Biochemist: The target is a LytR/AlgR family response regulator from Paenibacillus, possibly just one domain of it.

Target: MNVAICDDDINVANLIDDILSNMCVMEFSSDVFLSGGDLLRCLQSGSHYNIYLLDIEMPGQNGIEIASVIREQDRDAIIIFITDHKEYVYEVFEVLPFRFLRKPVTAQKLSRILLDAAAHIQVSKRLFFLPFPPSARSTLKCP

Starting minibinder, 64 residues: MSEERRRELLARLKELFDRLKEARRAGATGSPEAKRDAETIFDLIQTEDGEEVQLEVQEEVFLQ

Here is the predicted structure of the unmutated complex.
């Protein structure tokens, strides 16, 4: 699963990245963006992510603006806002996020939301592929 | 969650979103009432029951 982390606070971005790296049940590949502009440039170059973890208030482009660009390109992208600002709740839900998470971020809450997101993606894919994956019974090598 | 509780939660969230939509049209999103409504939505969505219905609420409110 490819994840984009976009938050101008490096301590928050690193915390989120560390949580992703420690998840044993599923492996996530993450890229960190410390500005909305950096993420937008990456998207314009053709990069694509399954899951976007976005802060709302960032200098320059805010997370809602970035989410609107993502939705223009991908109606199925999983957008998760991570913020401590409730003033934007209406505008946030207009871009159809998968979840809206309050800061501070905890490993327990974020891990659960990411597993829900991964399950949501897998259900969407399975509608057209197979009733069960033959290799799905393989045990992950995490323990 | 029961079907009855699910319908009640959907109706509650839709009402709150409709009130915020009206506050935005009126330029009143800074009012104590609008701020309280936003906080209530934010809190409800943080619950497992709220997360379960969030996508349906979004479709009913924003994809009509």
């Amino acid at each position: 699963m490819n994840v984009a982390i976009c938050d101008d606070d490096i301590n928050v971005a690193n915390l989120i990245d560390d949580i992703l790296s420690n998840m044993c049940v599923m492996e996530f590949s993450s890229d960190v963006f410390l500005s909305g502009g950096d993420l937008l440039r990456c998207l314009q170059s053709g990069s694509h992510y399954n899951i976007y973890l976005l802060d709302i208030e960032m200098p320059g482009q805010n997370g809602i603006e970035i989410a609107s660009v993502i939705r223009e390109q991908d109606r199925d992208a999983i957008i998760i806002f991570i913020t401590d600002h409730k003033e934007y709740v209406y505008e946030v839900f207009e871009v159809l996020p998968f979840r809206f998470l309050r800061k501070p971020v905890t490993a327990q809450k974020l891990s659960r939301i990411l597993l829900d997101a991964a399950a949501h993606i897998q259900v969407s894919k399975r509608l057209f592929f197979l009733p069960f994956p033959p290799s799905a019974r393989s045990t992950l090598k995490c323990p | 969650m029961s079907e009855e509780r699910r319908r009640e939660l959907l109706a509650r969230l839709k009402e709150l979103f409709d009130r915020l939509k009206e506050a935005r049209r009126a330029g009143a999103t800074g009012s104590p009432e609008a701020k309280r409504d936003a906080e209530t939505i934010f809190d409800l969505i943080q619950t497992e029951d709220g997360e379960e219905v969030q996508l349906e609420v979004q479709e009913e409110v924003f994809l009509q």

How does it sit?

Structural biologist: Every structure and binding effect here is a computer prediction, with nothing measured. The binder's helix 1 lies against target Y90, F93 and E91. Helix 2 covers target K86 and V89 and reaches F100 and R102, while helix 3 runs from target Y90 along L96 to R99. This design is our reference until a mutant beats it.

Biochemist: What does F17->H do to the binder?

Structural biologist: Predicted affinity decreases sharply. F17, in helix 1, rests against target Y90 and F93, and the mutant has no reliable pose. A smaller, polar ring probably suits that aromatic patch badly.

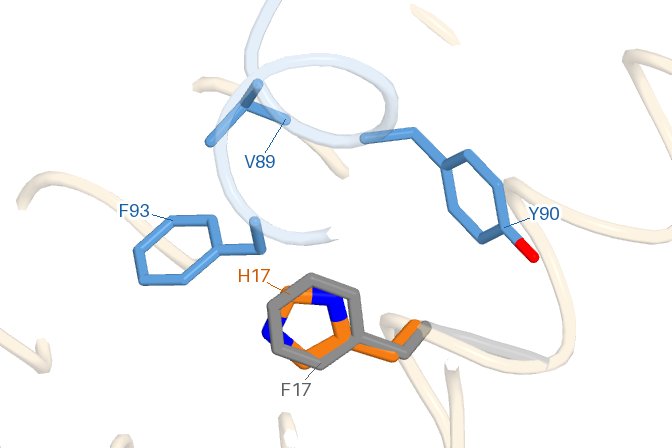
F17->H overlaid on the reference pose near target V89, Y90 and F93, with the old side chain gray, the new orange and the target blue. In every panel, a dashed line is a polar contact in that particular model; the text follows the consensus of the predictions, so the two can differ.

Biochemist: And F62->H?

Structural biologist: It is a poorer predicted binder. F62, in helix 3, touches target Y90, F93 and E94. Histidine's placement is uncertain, but it presumably offers those rings less nonpolar surface.

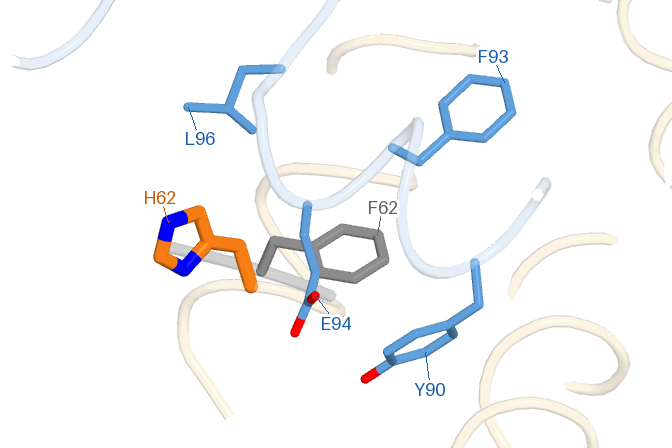
F62->H overlaid on the reference pose, with target Y90, F93, E94 and L96.

Biochemist: What about Q58->L?

Structural biologist: Predicted affinity is essentially unchanged, so Q58 stays. Leucine keeps helix 3's contacts with target F93, L96 and P97 but loses the hydrogen bond to P97's backbone. Extra packing by binder F17, F42 and I45 may compensate.

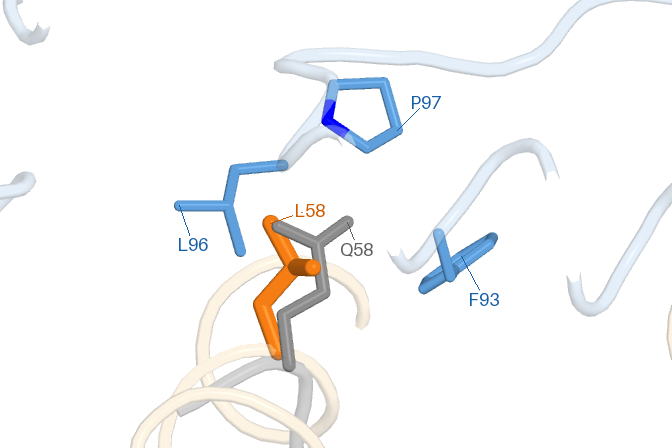
Q58->L beside target F93, L96 and P97.

Biochemist: How does L20->E fare?

Structural biologist: It is a far poorer predicted binder, with no trustworthy pose. L20, in helix 1, leans on target Y90, where partly burying a charge is likely costly.

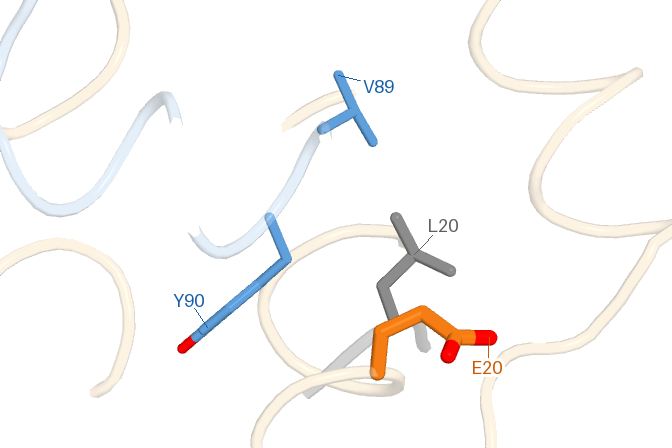
L20->E overlaid on the reference pose, with target V89 and Y90.

Biochemist: And I41->Q?

Structural biologist: Predicted affinity decreases steeply. I41, in helix 2, meets target V89. The mutant can't be placed with confidence, but an amide seems a poor partner for valine's methyl groups.

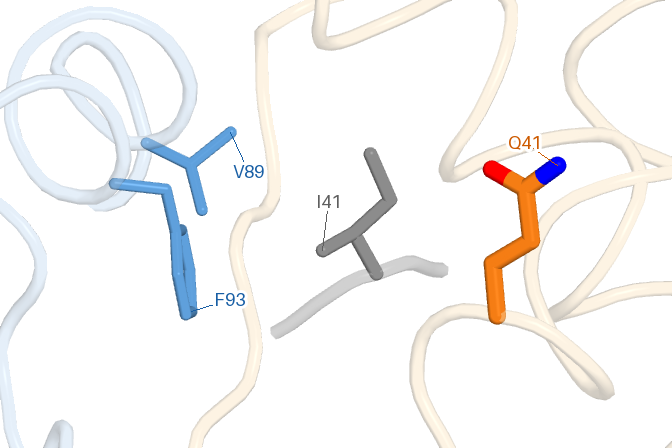
I41->Q overlaid on the reference pose, with target V89 and F93.

Biochemist: What comes of K21->R?

Structural biologist: This mutant is a better predicted binder and becomes the reference. Both side chains reach from helix 1 to target Y90, and arginine's flat guanidinium may suit the ring better. Binder E51 also gains a salt bridge to target K109, so the cause is uncertain.

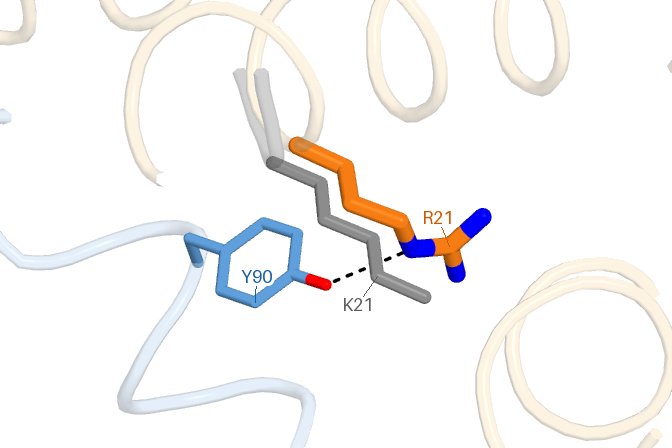
K21->R beside target Y90.

Biochemist: On that reference, what does E39->Q do?

Structural biologist: Predicted affinity decreases. Glutamine still touches target K86 from helix 2, but lacks the negative charge that probably complements that lysine.

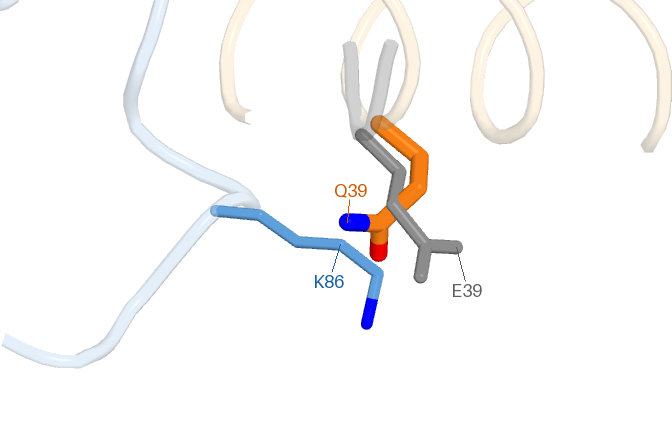
E39->Q beside target K86.

Biochemist: And E39->K?

Structural biologist: That is a poorer predicted binder too. The contact with target K86 persists, now between like charges. Farther off, binder E51 leaves target R99, and binder Q54 swaps its hydrogen bonds to the P97 and F98 backbone for one to F100.

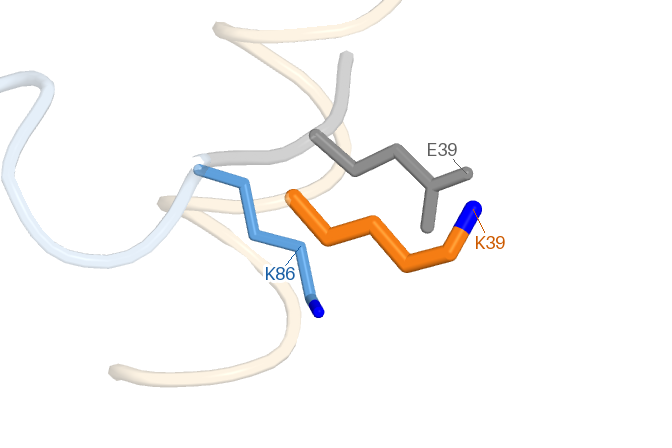
E39->K beside target K86.

Biochemist: What about E39->I?

Structural biologist: Again predicted affinity decreases. Isoleucine touches target K86, while binder Q46 loses a backbone hydrogen bond to target K109. Every replacement keeps the K86 contact, which points to glutamate's charge as the useful feature.

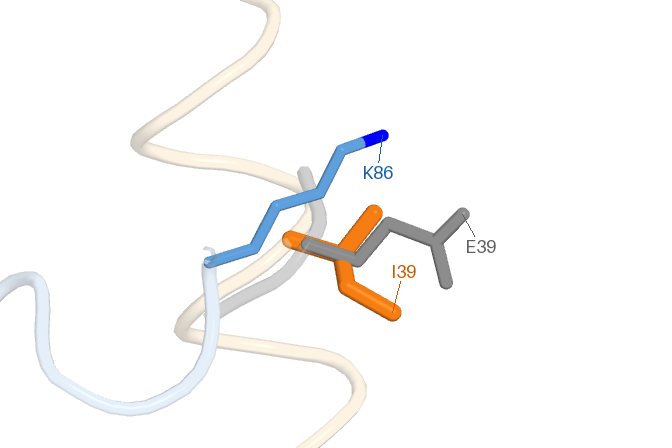
E39->I beside target K86.

Biochemist: How does R24->F do?

Structural biologist: It is a much poorer predicted binder. R24, in helix 1, touches target Y90 and forms a salt bridge with E91. Phenylalanine reaches both but cannot pair with the acid, the likely cost. Binder Q54 also loses contact with target F93.

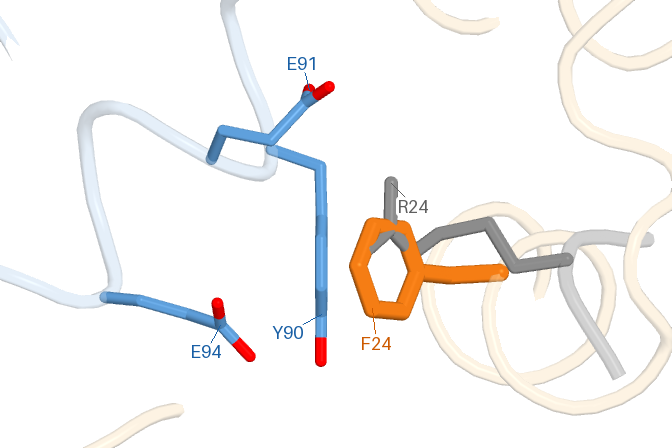
R24->F beside target Y90, E91 and E94.

Biochemist: And F62->K?

Structural biologist: Predicted affinity decreases greatly, and no dependable pose emerges. Lysine might in principle pair with target E94, but a flexible, charged chain apparently cannot replace the ring against Y90 and F93.

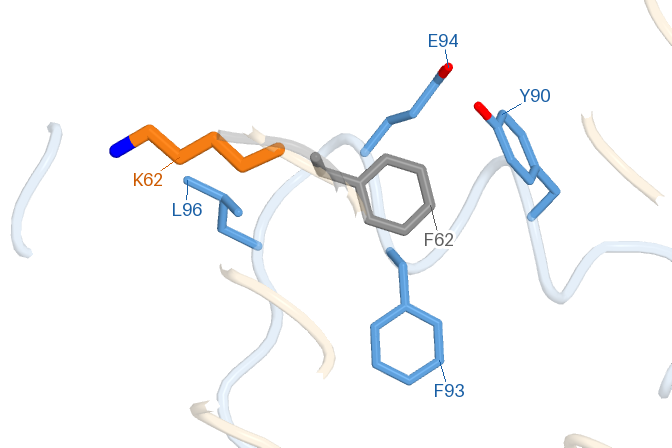
F62->K overlaid on the reference pose, with target Y90, F93, E94 and L96.

Biochemist: What happens with Q54->E?

Structural biologist: Predicted affinity holds about level, and the reference stands. This helix 3 position still touches target F93 and R99, but its hydrogen bonding moves from the backbone of P97 and F98 to that of F100. Binder D43 gains a salt bridge to target K86, while binder E51 leaves R99. The original hydrogen bonds look replaceable.

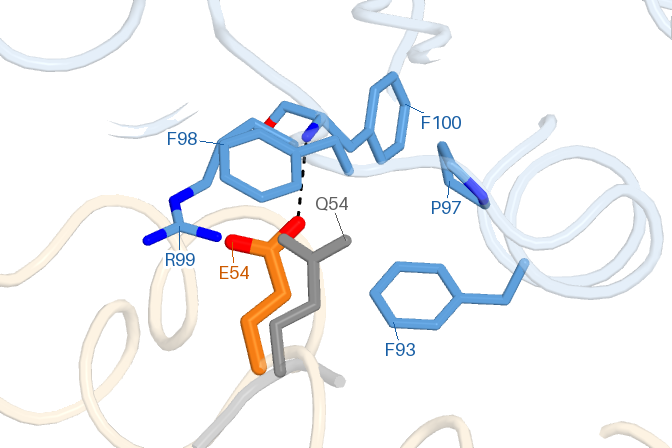
Q54->E beside target F93 and P97 through F100.

Biochemist: And F62->T?

Structural biologist: This is a far poorer predicted binder, without a credible pose. Threonine is probably too short to cover target Y90 and F93. Histidine's milder penalty suggests that keeping a ring preserves part of the fit.

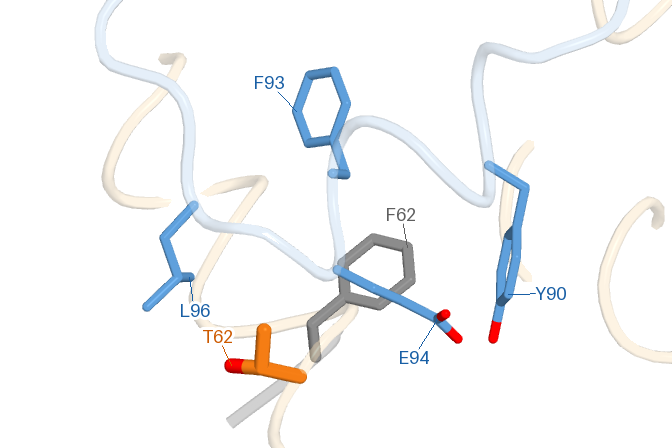
F62->T overlaid on the reference pose, with target Y90, F93, E94 and L96.

Biochemist: What does R21->L do?

Structural biologist: Predicted affinity decreases. Leucine still touches target Y90, but binder F17 and L20 lose that ring, and binder Q46 loses its hydrogen bond to target F100's backbone. Binder A38 gains contact with target V89. A long, basic side chain may seat helix 1 better.

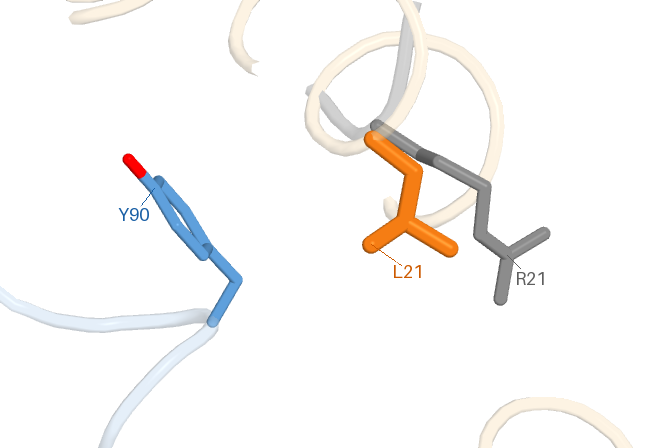
R21->L beside target Y90.

Biochemist: And Q54->M?

Structural biologist: Predicted affinity increases, making this the reference. Methionine gives up the backbone hydrogen bonds and nestles against target P97 and F98 as well as F93 and R99. A flexible, nonpolar chain plausibly fills this largely hydrophobic spot better. Elsewhere, binder E48 meets target R112, while binder E51 loses its K109 salt bridge and nears the like-charged D116.

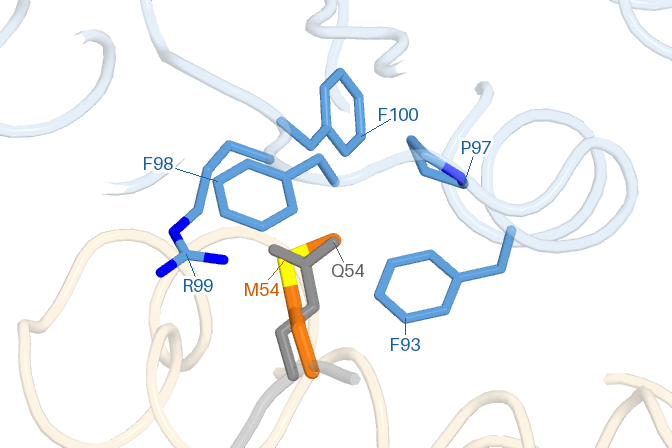
Q54->M beside target F93 and P97 through F100.

Biochemist: What does E39->Q do in this background?

Structural biologist: Here it gives a much poorer predicted binder. In this reference E39 forms a salt bridge with target K86, and glutamine offers a neutral hydrogen bond instead, which may explain the larger penalty. Binder Q46 also loses its hold on target F100 and L101.

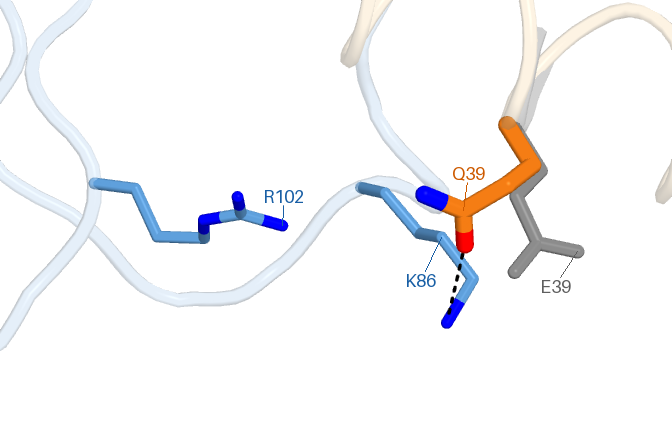
E39->Q beside target K86 and R102.

Biochemist: How about I41->Y?

Structural biologist: Predicted affinity decreases sharply. Tyrosine still touches target V89, but helix 1 rearranges: binder F17 and R21 lose target Y90, including R21's hydrogen bond to it, and L20 and R21 meet F93. The bulky ring may crowd its neighbors. Taken with glutamine, this suggests a need for compact, nonpolar shape.

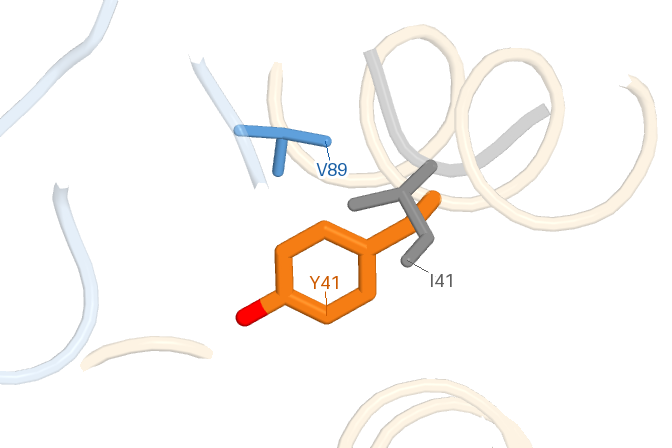
I41->Y beside target V89.

Biochemist: And L55->Q?

Structural biologist: It is a better predicted binder and takes over as the reference. Leucine, in helix 3, only rests on target F98. Glutamine keeps that contact and adds hydrogen bonds to R99 and to the backbone of P97 and F98, although binder Q58 stops packing against P97. The amide probably satisfies the backbone groups that Q54 engaged before it became methionine.

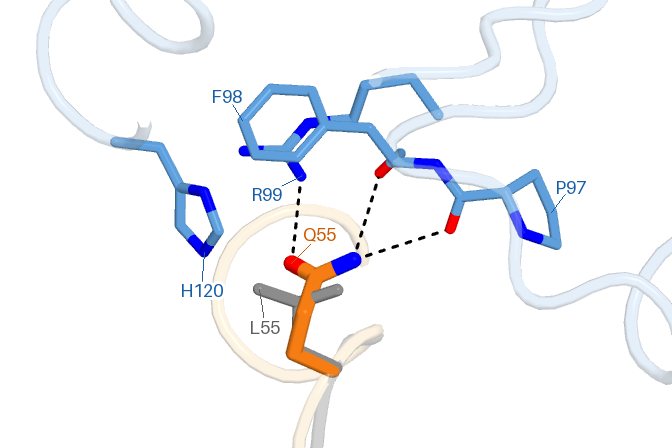
L55->Q beside target P97, F98, R99 and H120.

Biochemist: Which design comes out best overall?

Structural biologist: The one carrying K21->R, Q54->M and L55->Q. It is a far better predicted binder than the start, with a confidently modelled interface.

Final design: MSEERRRELLARLKELFDRLREARRAGATGSPEAKRDAETIFDLIQTEDGEEVMQEVQEEVFLQ

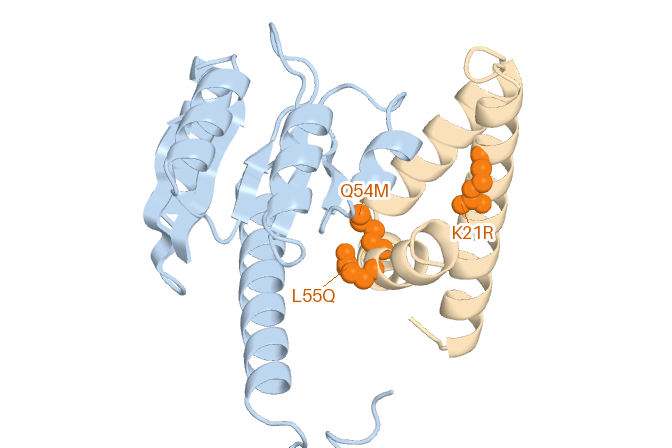
The final complex, with the target pale blue, the binder pale orange and the side chains that differ from the start as orange spheres.

Biochemist: So what does this target want from a binder?

Structural biologist: The predictions favor a nonpolar core over target V89, Y90 and F93: phenylalanine at binder positions 17 and 62, leucine at 20 and isoleucine at 41. Around it they favor arginine at 21 against target Y90, and opposite charges across the interface, binder R24 with target E91 and binder E39 with target K86.

Along target P97 to R99, they favor methionine at 54 for packing and glutamine at 55 for hydrogen bonds, while 58 accepts glutamine or leucine. Binder F42, D43, I45 and Q46 hold the target strand from F100 to R102, and binder E48 and E51 pair with target R112, but no mutant tests those positions.

The predictions argue against polar or charged replacements in the core, a bulky ring at 41, leucine at 21, and losing the charge at 24 or 39.